# Tuning an antibody against a bacterial DUF1871 family protein

Our target was a DUF1871 family protein from bacteria: MSEHLDRAKALQKAIQKILIDEWDPIGVGDIPEAEDEYDSYVPEIYKMLISRKPKHELFEYLWWLETEHMGLTGDRQRTEIFAERLCNLAE

The starting antibody Fv, with heavy (HC) and light (LC) chains each numbered sequentially, was: VH: EVQLVQSGAEVKKPGESLKISCKGSGYSKLFFYIGWVRQMPGKGLEWMGIIFLYNSDTRYSPSFQGQVTISADKSITTAYLQWSSLKASDTAMYYCARRGLPASGGEIHWGQGTLVTVSS VL: DIVMTQTPLSSPVTLGQPASISCRSSQSLVGYPGYPELYWLQQRPGQPPRLLIYEASNRASGVPDRFSGSGAGTDFTLKISRVEAEDVGVYYCMQWRSAKFTFGGGTKVEIK

Predicted structure:
Amino acid sequence: MSEHLDRAKALQKAIQKILIDEWDPIGVGDIPEAEDEYDSYVPEIYKMLISRKPKHELFEYLWWLETEHMGLTGDRQRTEIFAERLCNLAE
Amino acid sequence: EVQLVQSGAEVKKPGESLKISCKGSGYSKLFFYIGWVRQMPGKGLEWMGIIFLYNSDTRYSPSFQGQVTISADKSITTAYLQWSSLKASDTAMYYCARRGLPASGGEIHWGQGTLVTVSS
Amino acid sequence: DIVMTQTPLSSPVTLGQPASISCRSSQSLVGYPGYPELYWLQQRPGQPPRLLIYEASNRASGVPDRFSGSGAGTDFTLKISRVEAEDVGVYYCMQWRSAKFTFGGGTKVEIK
Repeated sequence: MSEHLDRAKALQKAIQKILIDEWDPIGVGDIPEAEDEYDSYVPEIYKMLISRKPKHELFEYLWWLETEHMGLTGDRQRTEIFAERLCNLAE
Repeated sequence: EVQLVQSGAEVKKPGESLKISCKGSGYSKLFFYIGWVRQMPGKGLEWMGIIFLYNSDTRYSPSFQGQVTISADKSITTAYLQWSSLKASDTAMYYCARRGLPASGGEIHWGQGTLVTVSS
Repeated sequence: DIVMTQTPLSSPVTLGQPASISCRSSQSLVGYPGYPELYWLQQRPGQPPRLLIYEASNRASGVPDRFSGSGAGTDFTLKISRVEAEDVGVYYCMQWRSAKFTFGGGTKVEIK
């Protein structure tokens, strides 16, 4: 029972670190004041991973965040890499 | 605290050029976007365009494309709005605004405004 | 591009009574997975605009709890539960998608 909570926390923490340390599309990962910059995205990504959504749906979410939400031009190949990276956390 | 400080009021004649500024204070990386908004006397708000400070990518409202130039100097966290040849119809209040980083919930901060008066 | 339509254009309100302002967008503002990108601004006479509500329903810092936002998709509402004298001004809805700001036409709130 507590083992499930520990795994859930570990998965959410892993998502959080990938978002700020690696994905970081606006380049704020080295600013201490911005360390929680992407934390609001963790719950939805977590839900997608525990529901075993296909990689394409995770890609569409990241792509929407980068382009529609943040207004960036985006790089589809880069976004595919992070969709795969995040999906692999659930395996 | 993040603040946007605009250059002072301007009184100009038709045909003159003008460049007004919007300087951000605080951490420069935190000024991800700076946008420009026009408010003609007694009228509502009209967005003119936006610039991303980190790469100088600039986007214009169709109504303002080719009418003004938006630029920035990220070394001093400053965005600019400029006209090569002012018209009387450019008389308005001009605001700069920026959307915060995604973690801040997309809060928007506004400059105090720059009144531009163009008359003979 | 997205068109934002506000109603009413003017809202004269008795002090202490509620006010309700509607905003309709020409396209859904619900993103994938459905975070509304809708903002409410207040502009008091002679002042720059200030943010009241972000993401349709979240109050910005320092905004009194008499202001509330609601709605989803294309239909959004700003409510002032009890209008005070300091609430006089013009209210705008605004959207930001793909770094393209668009504003509603504004609603003037005044004390009658």

Every structure and outcome that follows was predicted by computer rather than measured.

## The heavy-chain loops and CDR-L1

The first candidate carried HC Phe52→Asn, in CDR-H2. The starting design, our initial template, could not be placed reliably on the target, so none of its residues had known partners. Predicted affinity fell. The candidate had no dependable placement either, so contacts could not explain the cost of trading an aromatic ring for a small amide.

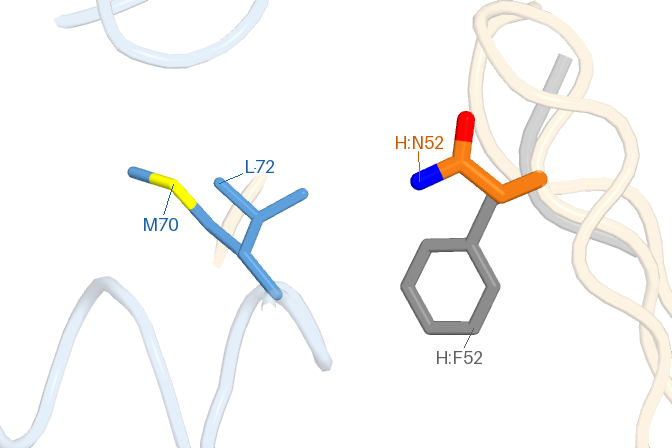
HC Phe52→Asn near target Met70 and Leu72, with the old binder laid onto the new pose, the old side chain in gray, the new one in orange and target residues in blue. Dashes in these pictures mark polar contacts in a single prediction; the text goes by what most predictions agree on, which may be fewer bonds.

Next came HC Arg99→Leu in CDR-H3, removing a positive charge, together with LC Tyr35→Met in CDR-L1, removing a ring. This pair lowered predicted affinity. The binding mode remained unresolved, and neither mutation could be singled out.

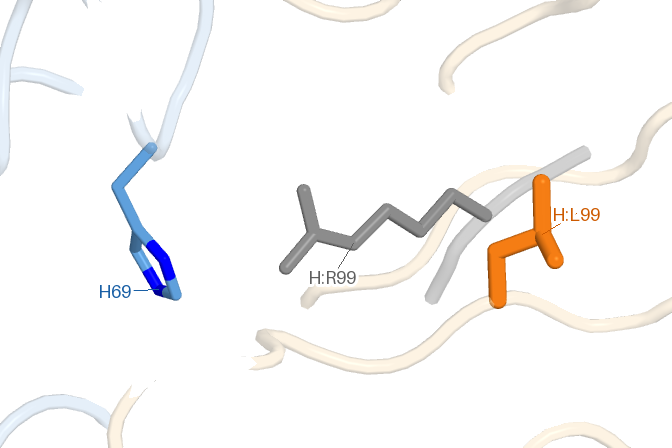
HC Arg99→Leu beside target His69.

The third candidate combined HC Glu107→Val in CDR-H3 with LC Lys100→Arg in CDR-L3, replacing an acid with a hydrophobic group and one base with another. Predicted affinity stayed about level. There was still no trustworthy complex to interpret, and the starting design remained the template.

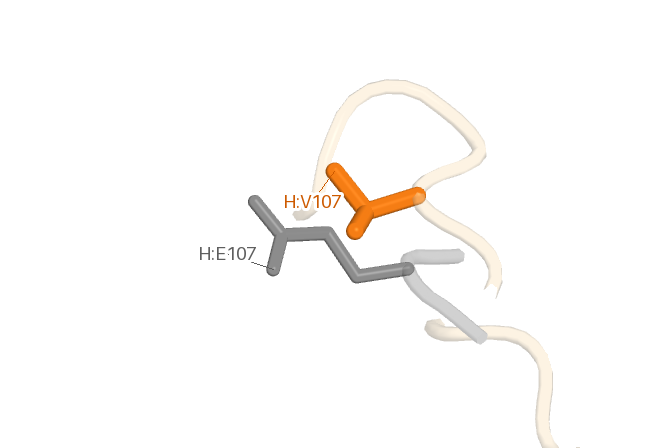
HC Glu107→Val, with no target residue close enough to be drawn.

Then two CDR-L1 tyrosines changed at once, through LC Tyr32→Ile and LC Tyr35→Arg. The result was essentially unchanged predicted affinity. This model did offer contacts: LC Ile32 lay against target Tyr41, Trp64, Leu65 and His69, and LC Arg35 hydrogen-bonded to target Ser40. Plausible as they looked, they brought no advantage, and neither mutation was kept.

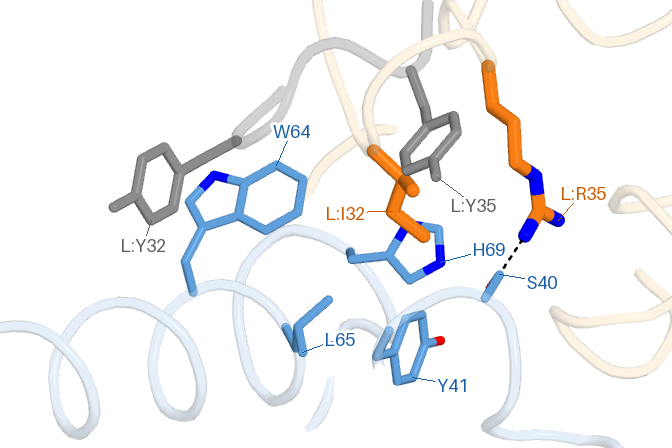
LC Tyr32→Ile and LC Tyr35→Arg with target Ser40, Tyr41, Trp64, Leu65 and His69, the old binder laid onto the new pose.

The fifth candidate paired HC Tyr33→Ile in CDR-H1 with HC Leu101→Asn in CDR-H3, again at positions with no assigned partners. Predicted affinity went down, and no reliable pose emerged. Losing the ring or making the leucine site polar may have mattered, but there were no contacts to tell us.

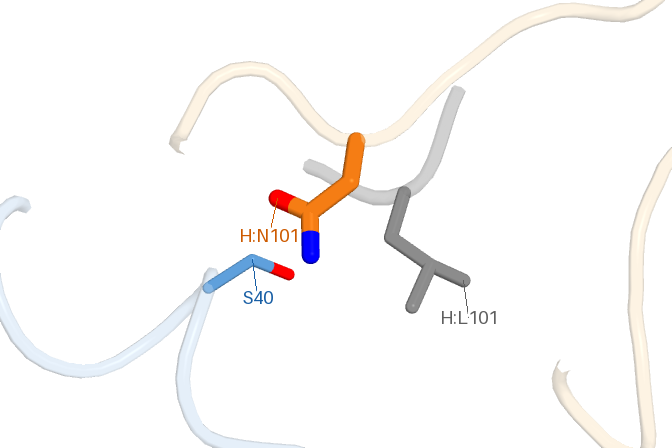
HC Leu101→Asn near target Ser40, the old binder laid onto the new pose.

## CDR-L3, CDR-L1 and CDR-H1

Still on the starting template, the next candidate carried LC Tyr35→Ile in CDR-L1 and LC Ser98→Ala in CDR-L3. Predicted affinity rose, and both mutations entered the template.

In the new model, LC Ala98 formed a main-chain hydrogen bond with the main chain of target Glu68, while LC Ile35 had no lasting partner. Serine offered the same backbone atoms, so any benefit from alanine was probably indirect, perhaps through the shape of the loop. The credit belonged to the pair, since neither mutation was tried alone.

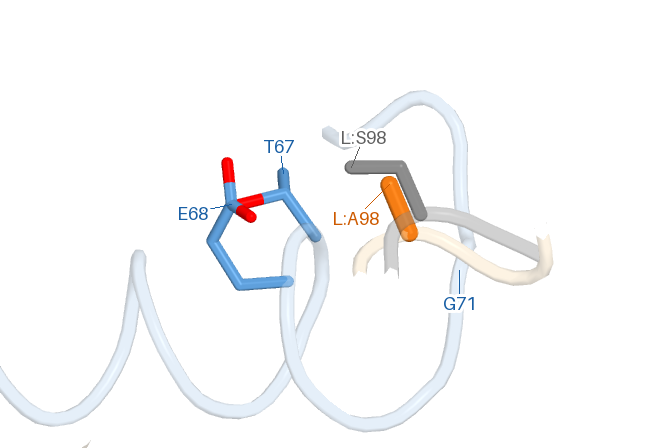
LC Ser98→Ala with target Thr67, Glu68 and Gly71.

Onto that template went HC Tyr33→Trp and, in CDR-L1, LC Val30→Pro. The tyrosine had only grazed target Met70, and the valine had made no consistent contact. Predicted affinity climbed, making this candidate the template.

HC Trp33 hydrogen-bonded to the backbone of target Met70 and rested on target Gly71, while LC Pro30 just brushed target Trp64. An indole plausibly suited this spot, offering an NH to the main chain and a broad face to a glycine with no side chain in the way.

The whole antibody also shifted. HC Lys29 gained a salt bridge to target Glu37, HC Phe31 met target Val28, and LC Trp96 hydrogen-bonded to the backbone of target Glu68. In exchange, HC Phe32 left target Ile26 and Met70, and HC Tyr54 left target Leu72. The gain could thus have come from either mutation and the rearrangement that followed.

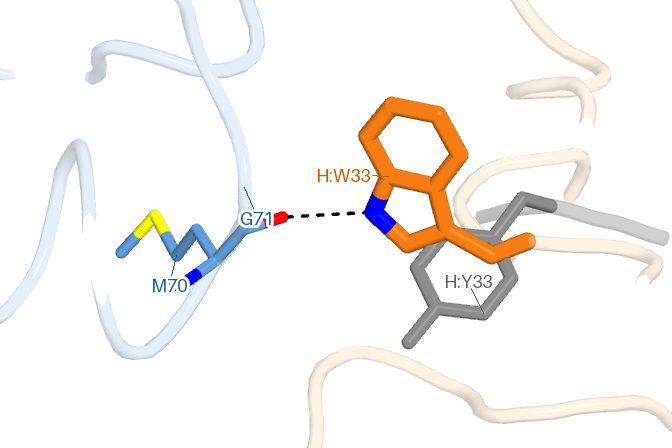
HC Tyr33→Trp with target Met70 and Gly71.

What about LC Tyr32→Phe with LC Pro33→Ile? The tyrosine had been nestled against target Met48, Tyr61 and Trp64, and the proline had skimmed target Glu44. Predicted affinity hardly moved, so the template stood. LC Phe32 held no stable contact, whereas LC Ile33 reached target Tyr61. Packing gained at one position may have offset packing lost next door.

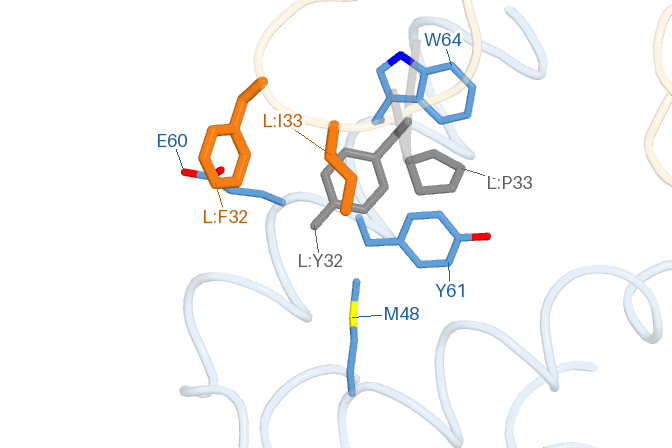
LC Tyr32→Phe and LC Pro33→Ile with target Met48, Glu60, Tyr61 and Trp64, the old binder laid onto the new pose.

## Polar side chains around the interface

The ninth candidate brought HC Arg59→Phe in CDR-H2 and HC Ser104→Gln in CDR-H3. The arginine had hydrogen-bonded to the backbone of target Gly71, while the serine had no regular partner. Predicted affinity fell sharply, and the antibody could no longer be placed with confidence. Phenylalanine's side chain had no donor to replace the arginine's, which offered a likely explanation, although the glutamine may have contributed.

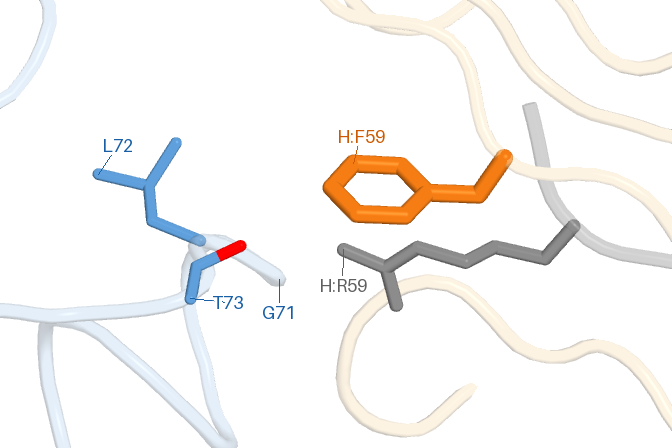
HC Arg59→Phe with target Gly71, Leu72 and Thr73.

Then came HC Lys29→Ser in CDR-H1, with LC Pro33→Gly. The lysine had formed a salt bridge with target Glu37, leaned on target Ala34 and hydrogen-bonded to the backbone of target Glu33. The proline had only its light touch on target Glu44. Here predicted affinity declined.

HC Ser29 scarcely reached target Glu37, and LC Gly33 engaged nothing steadily. Serine probably lacked both the length and the charge for this acidic stretch, though glycine could also have loosened CDR-L1.

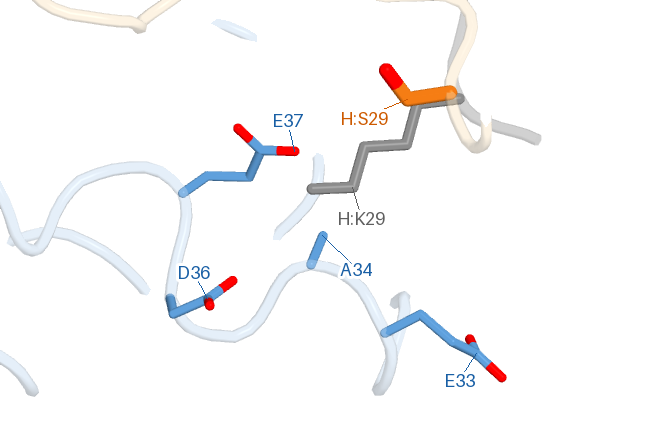
HC Lys29→Ser with target Glu33, Ala34, Asp36 and Glu37.

HC Ser104→Gln appeared again, now alongside LC Glu37→Gln in CDR-L1. Unlike the unengaged serine, the antibody's glutamate had lain against target Trp64 and hydrogen-bonded to target His69. There was a large fall in predicted affinity.

HC Gln104 found no steady partner, and LC Gln37 kept only glancing contact with target Trp64 and His69. Because glutamine was nearly the same size as glutamate, the lost hydrogen bond suggested that the histidine preferred a charged acceptor. That remained an inference, with two mutations in play.

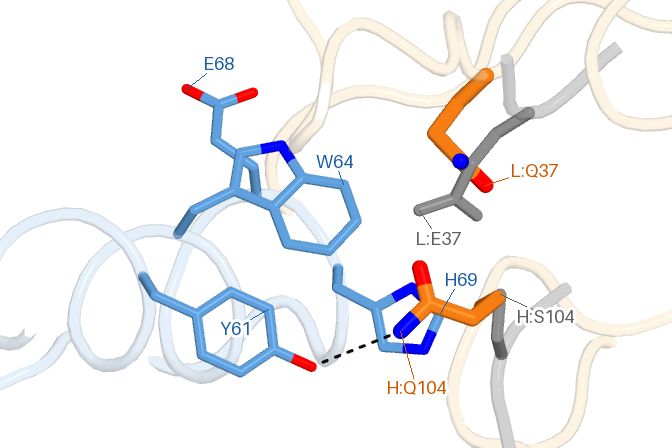
LC Glu37→Gln and HC Ser104→Gln with target Tyr61, Trp64, Glu68 and His69.

The twelfth candidate changed that same unengaged serine alone, as HC Ser104→Lys. Predicted affinity dropped. Yet the lysine made a salt bridge to target Asp36 and a hydrogen bond to the backbone of target Glu33. Target Glu37 also gained packing from HC Leu101 and a hydrogen bond from the backbone of HC Ala103.

These contacts did not explain the result. Perhaps stripping water from a flexible, charged side chain and holding it still cost more than the new interactions returned.

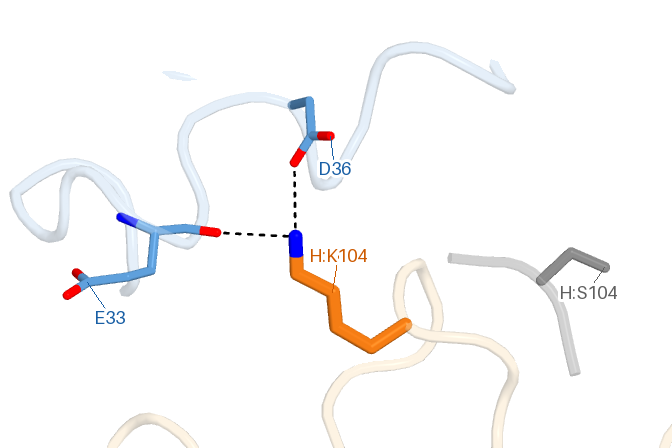
HC Ser104→Lys with target Glu33 and Asp36, the old binder laid onto the new pose.

Two threonines arrived next, HC Ala103→Thr in CDR-H3 and LC Glu37→Thr. The alanine had no persistent contact, while the glutamate had engaged target Trp64 and His69. Predicted affinity fell steeply, and no credible pose remained. Threonine may have been a poor stand-in for the longer, charged glutamate, or its branched side chain may have disturbed CDR-H3.

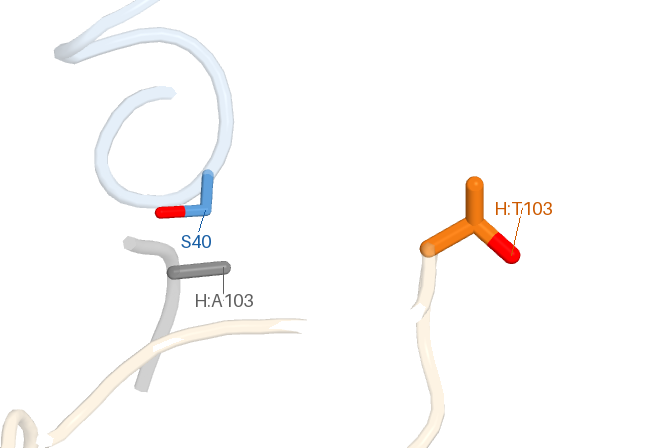
HC Ala103→Thr near target Ser40, the candidate laid onto the template's pose.

With the template unchanged, we came to HC Trp33→Gln and, in CDR-H2, HC Asp57→Gly. The tryptophan had held the backbone of target Met70 and covered target Gly71, while the aspartate had only a marginal contact with target Thr73. Predicted affinity plunged, and the placement became uncertain. Glutamine could donate a hydrogen bond but lacked the broad ring, a plausible cause, although extra flexibility from glycine could not be excluded.

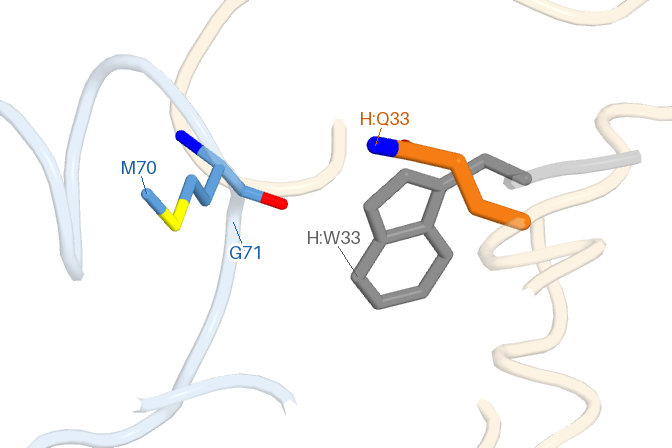
HC Trp33→Gln with target Met70 and Gly71, the candidate laid onto the template's pose.

## The middle of CDR-H3 and neighbouring CDR-L1

The fifteenth candidate had one mutation, HC Pro102→Ser. The proline had made faint contact with target Glu37, Ser40, Tyr41 and His69. Predicted affinity rose by a wide margin, and this became the template.

The backbone of HC Ser102 now hydrogen-bonded to target His69. On either side, the backbone of HC Leu101 bonded to target Tyr41 and that of HC Ala103 to target Ser40, with the alanine also settling against Tyr41. All these new hydrogen bonds used the antibody's main chain. Proline had restricted the backbone and lacked an NH, so its removal probably let the loop fit better, and the serine hydroxyl may have been incidental.

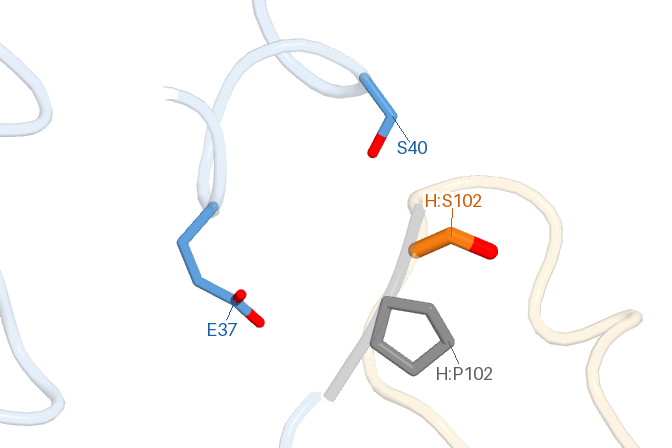
HC Pro102→Ser with target Glu37 and Ser40.

From there came HC Leu101→His with LC Glu37→Leu. The leucine had sat against target Ile26 and Met70, its backbone bonded to target Tyr41. The glutamate had pressed on target Trp64 and His69, hydrogen-bonding to the latter. Predicted affinity fell a long way.

HC His101 kept the leucine's contacts, added packing with target Glu37 and Tyr38, and gained hydrogen bonds to target Glu37 and His69. LC Leu37 retained only target Trp64. Burying a polar histidine may have been costly, but this was also the third replacement of LC Glu37 to accompany a large predicted loss, which pointed toward that glutamate without isolating it.

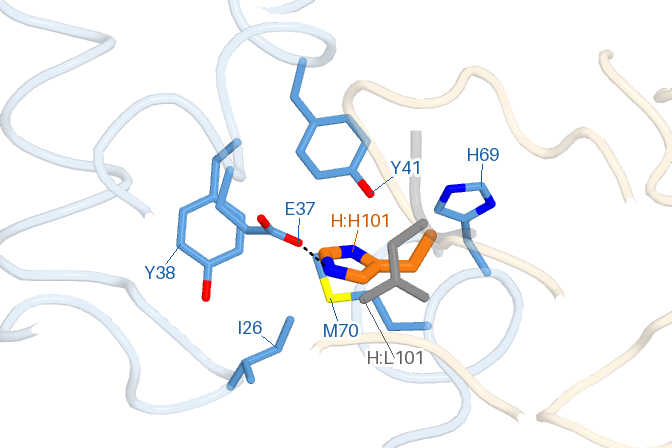
HC Leu101→His with target Ile26, Glu37, Tyr38, Tyr41, His69 and Met70.

Another candidate carried LC Pro33→Arg, at a proline that by now rested on target Glu44. Predicted affinity held roughly steady, and the proline stayed. The arginine formed salt bridges with target Glu44 and Glu57, and the backbone of HC Leu101 gained a hydrogen bond to target His69. Meanwhile LC Tyr32 gave up its bond to the backbone of target Glu57 for packing and hydrogen bonding with target Glu44. That trade, along with competition from water, may have cancelled the benefit of the charge pairs.

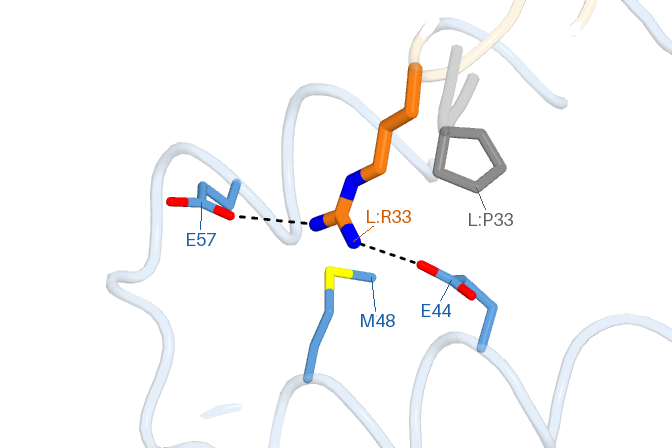
LC Pro33→Arg with target Glu44, Met48 and Glu57.

## The interface as a whole

The best design was the fifteenth candidate, with predicted affinity far above the start and a confidently modelled interface. It carried HC Tyr33→Trp, HC Pro102→Ser, LC Val30→Pro, LC Tyr35→Ile and LC Ser98→Ala.

Its sequence was: VH: EVQLVQSGAEVKKPGESLKISCKGSGYSKLFFWIGWVRQMPGKGLEWMGIIFLYNSDTRYSPSFQGQVTISADKSITTAYLQWSSLKASDTAMYYCARRGLSASGGEIHWGQGTLVTVSS VL: DIVMTQTPLSSPVTLGQPASISCRSSQSLPGYPGIPELYWLQQRPGQPPRLLIYEASNRASGVPDRFSGSGAGTDFTLKISRVEAEDVGVYYCMQWRAAKFTFGGGTKVEIK

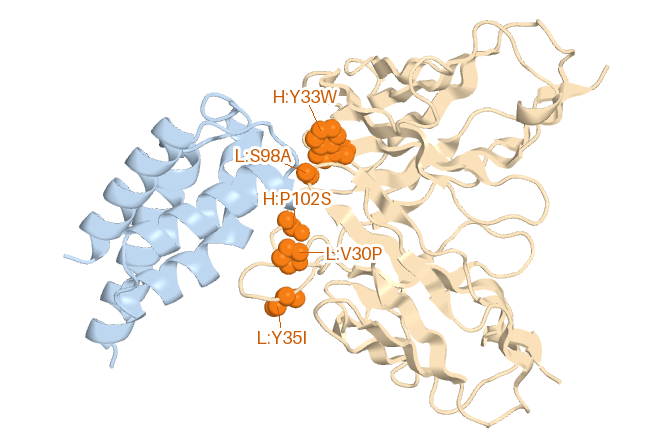
The whole final complex, with the target in pale blue, the binder in pale orange and the side chains that differ from the start as orange spheres.

So what did this target want? The predictions favored hydrogen bonds to its backbone from Glu68 to Gly71, supplied by a broad indole at HC 33, long arginines at HC 59 and 99, and LC Trp96 and Ala98. They also favored a carboxylate at LC 37 facing target His69. The clearest single lesson was serine over proline at HC 102, with the backbone of HC 101 to 103 meeting target Ser40, Tyr41 and His69.

Around that core, the favored design covered target Ile26 and its neighbours with hydrophobic HC Phe31, Phe52, Tyr54 and Leu101. It set positive HC Lys29 against target Asp36 and Glu37, and LC Arg97 against target Glu68. LC 32 and 33 tolerated several substitutions.

The predictions argued against lysine at HC 104 and, with the caution owed to paired mutations, against giving up HC Lys29, Trp33 or Arg59, or LC Glu37. Added salt bridges alone did not raise predicted affinity, whereas a closer backbone fit accompanied its largest rise.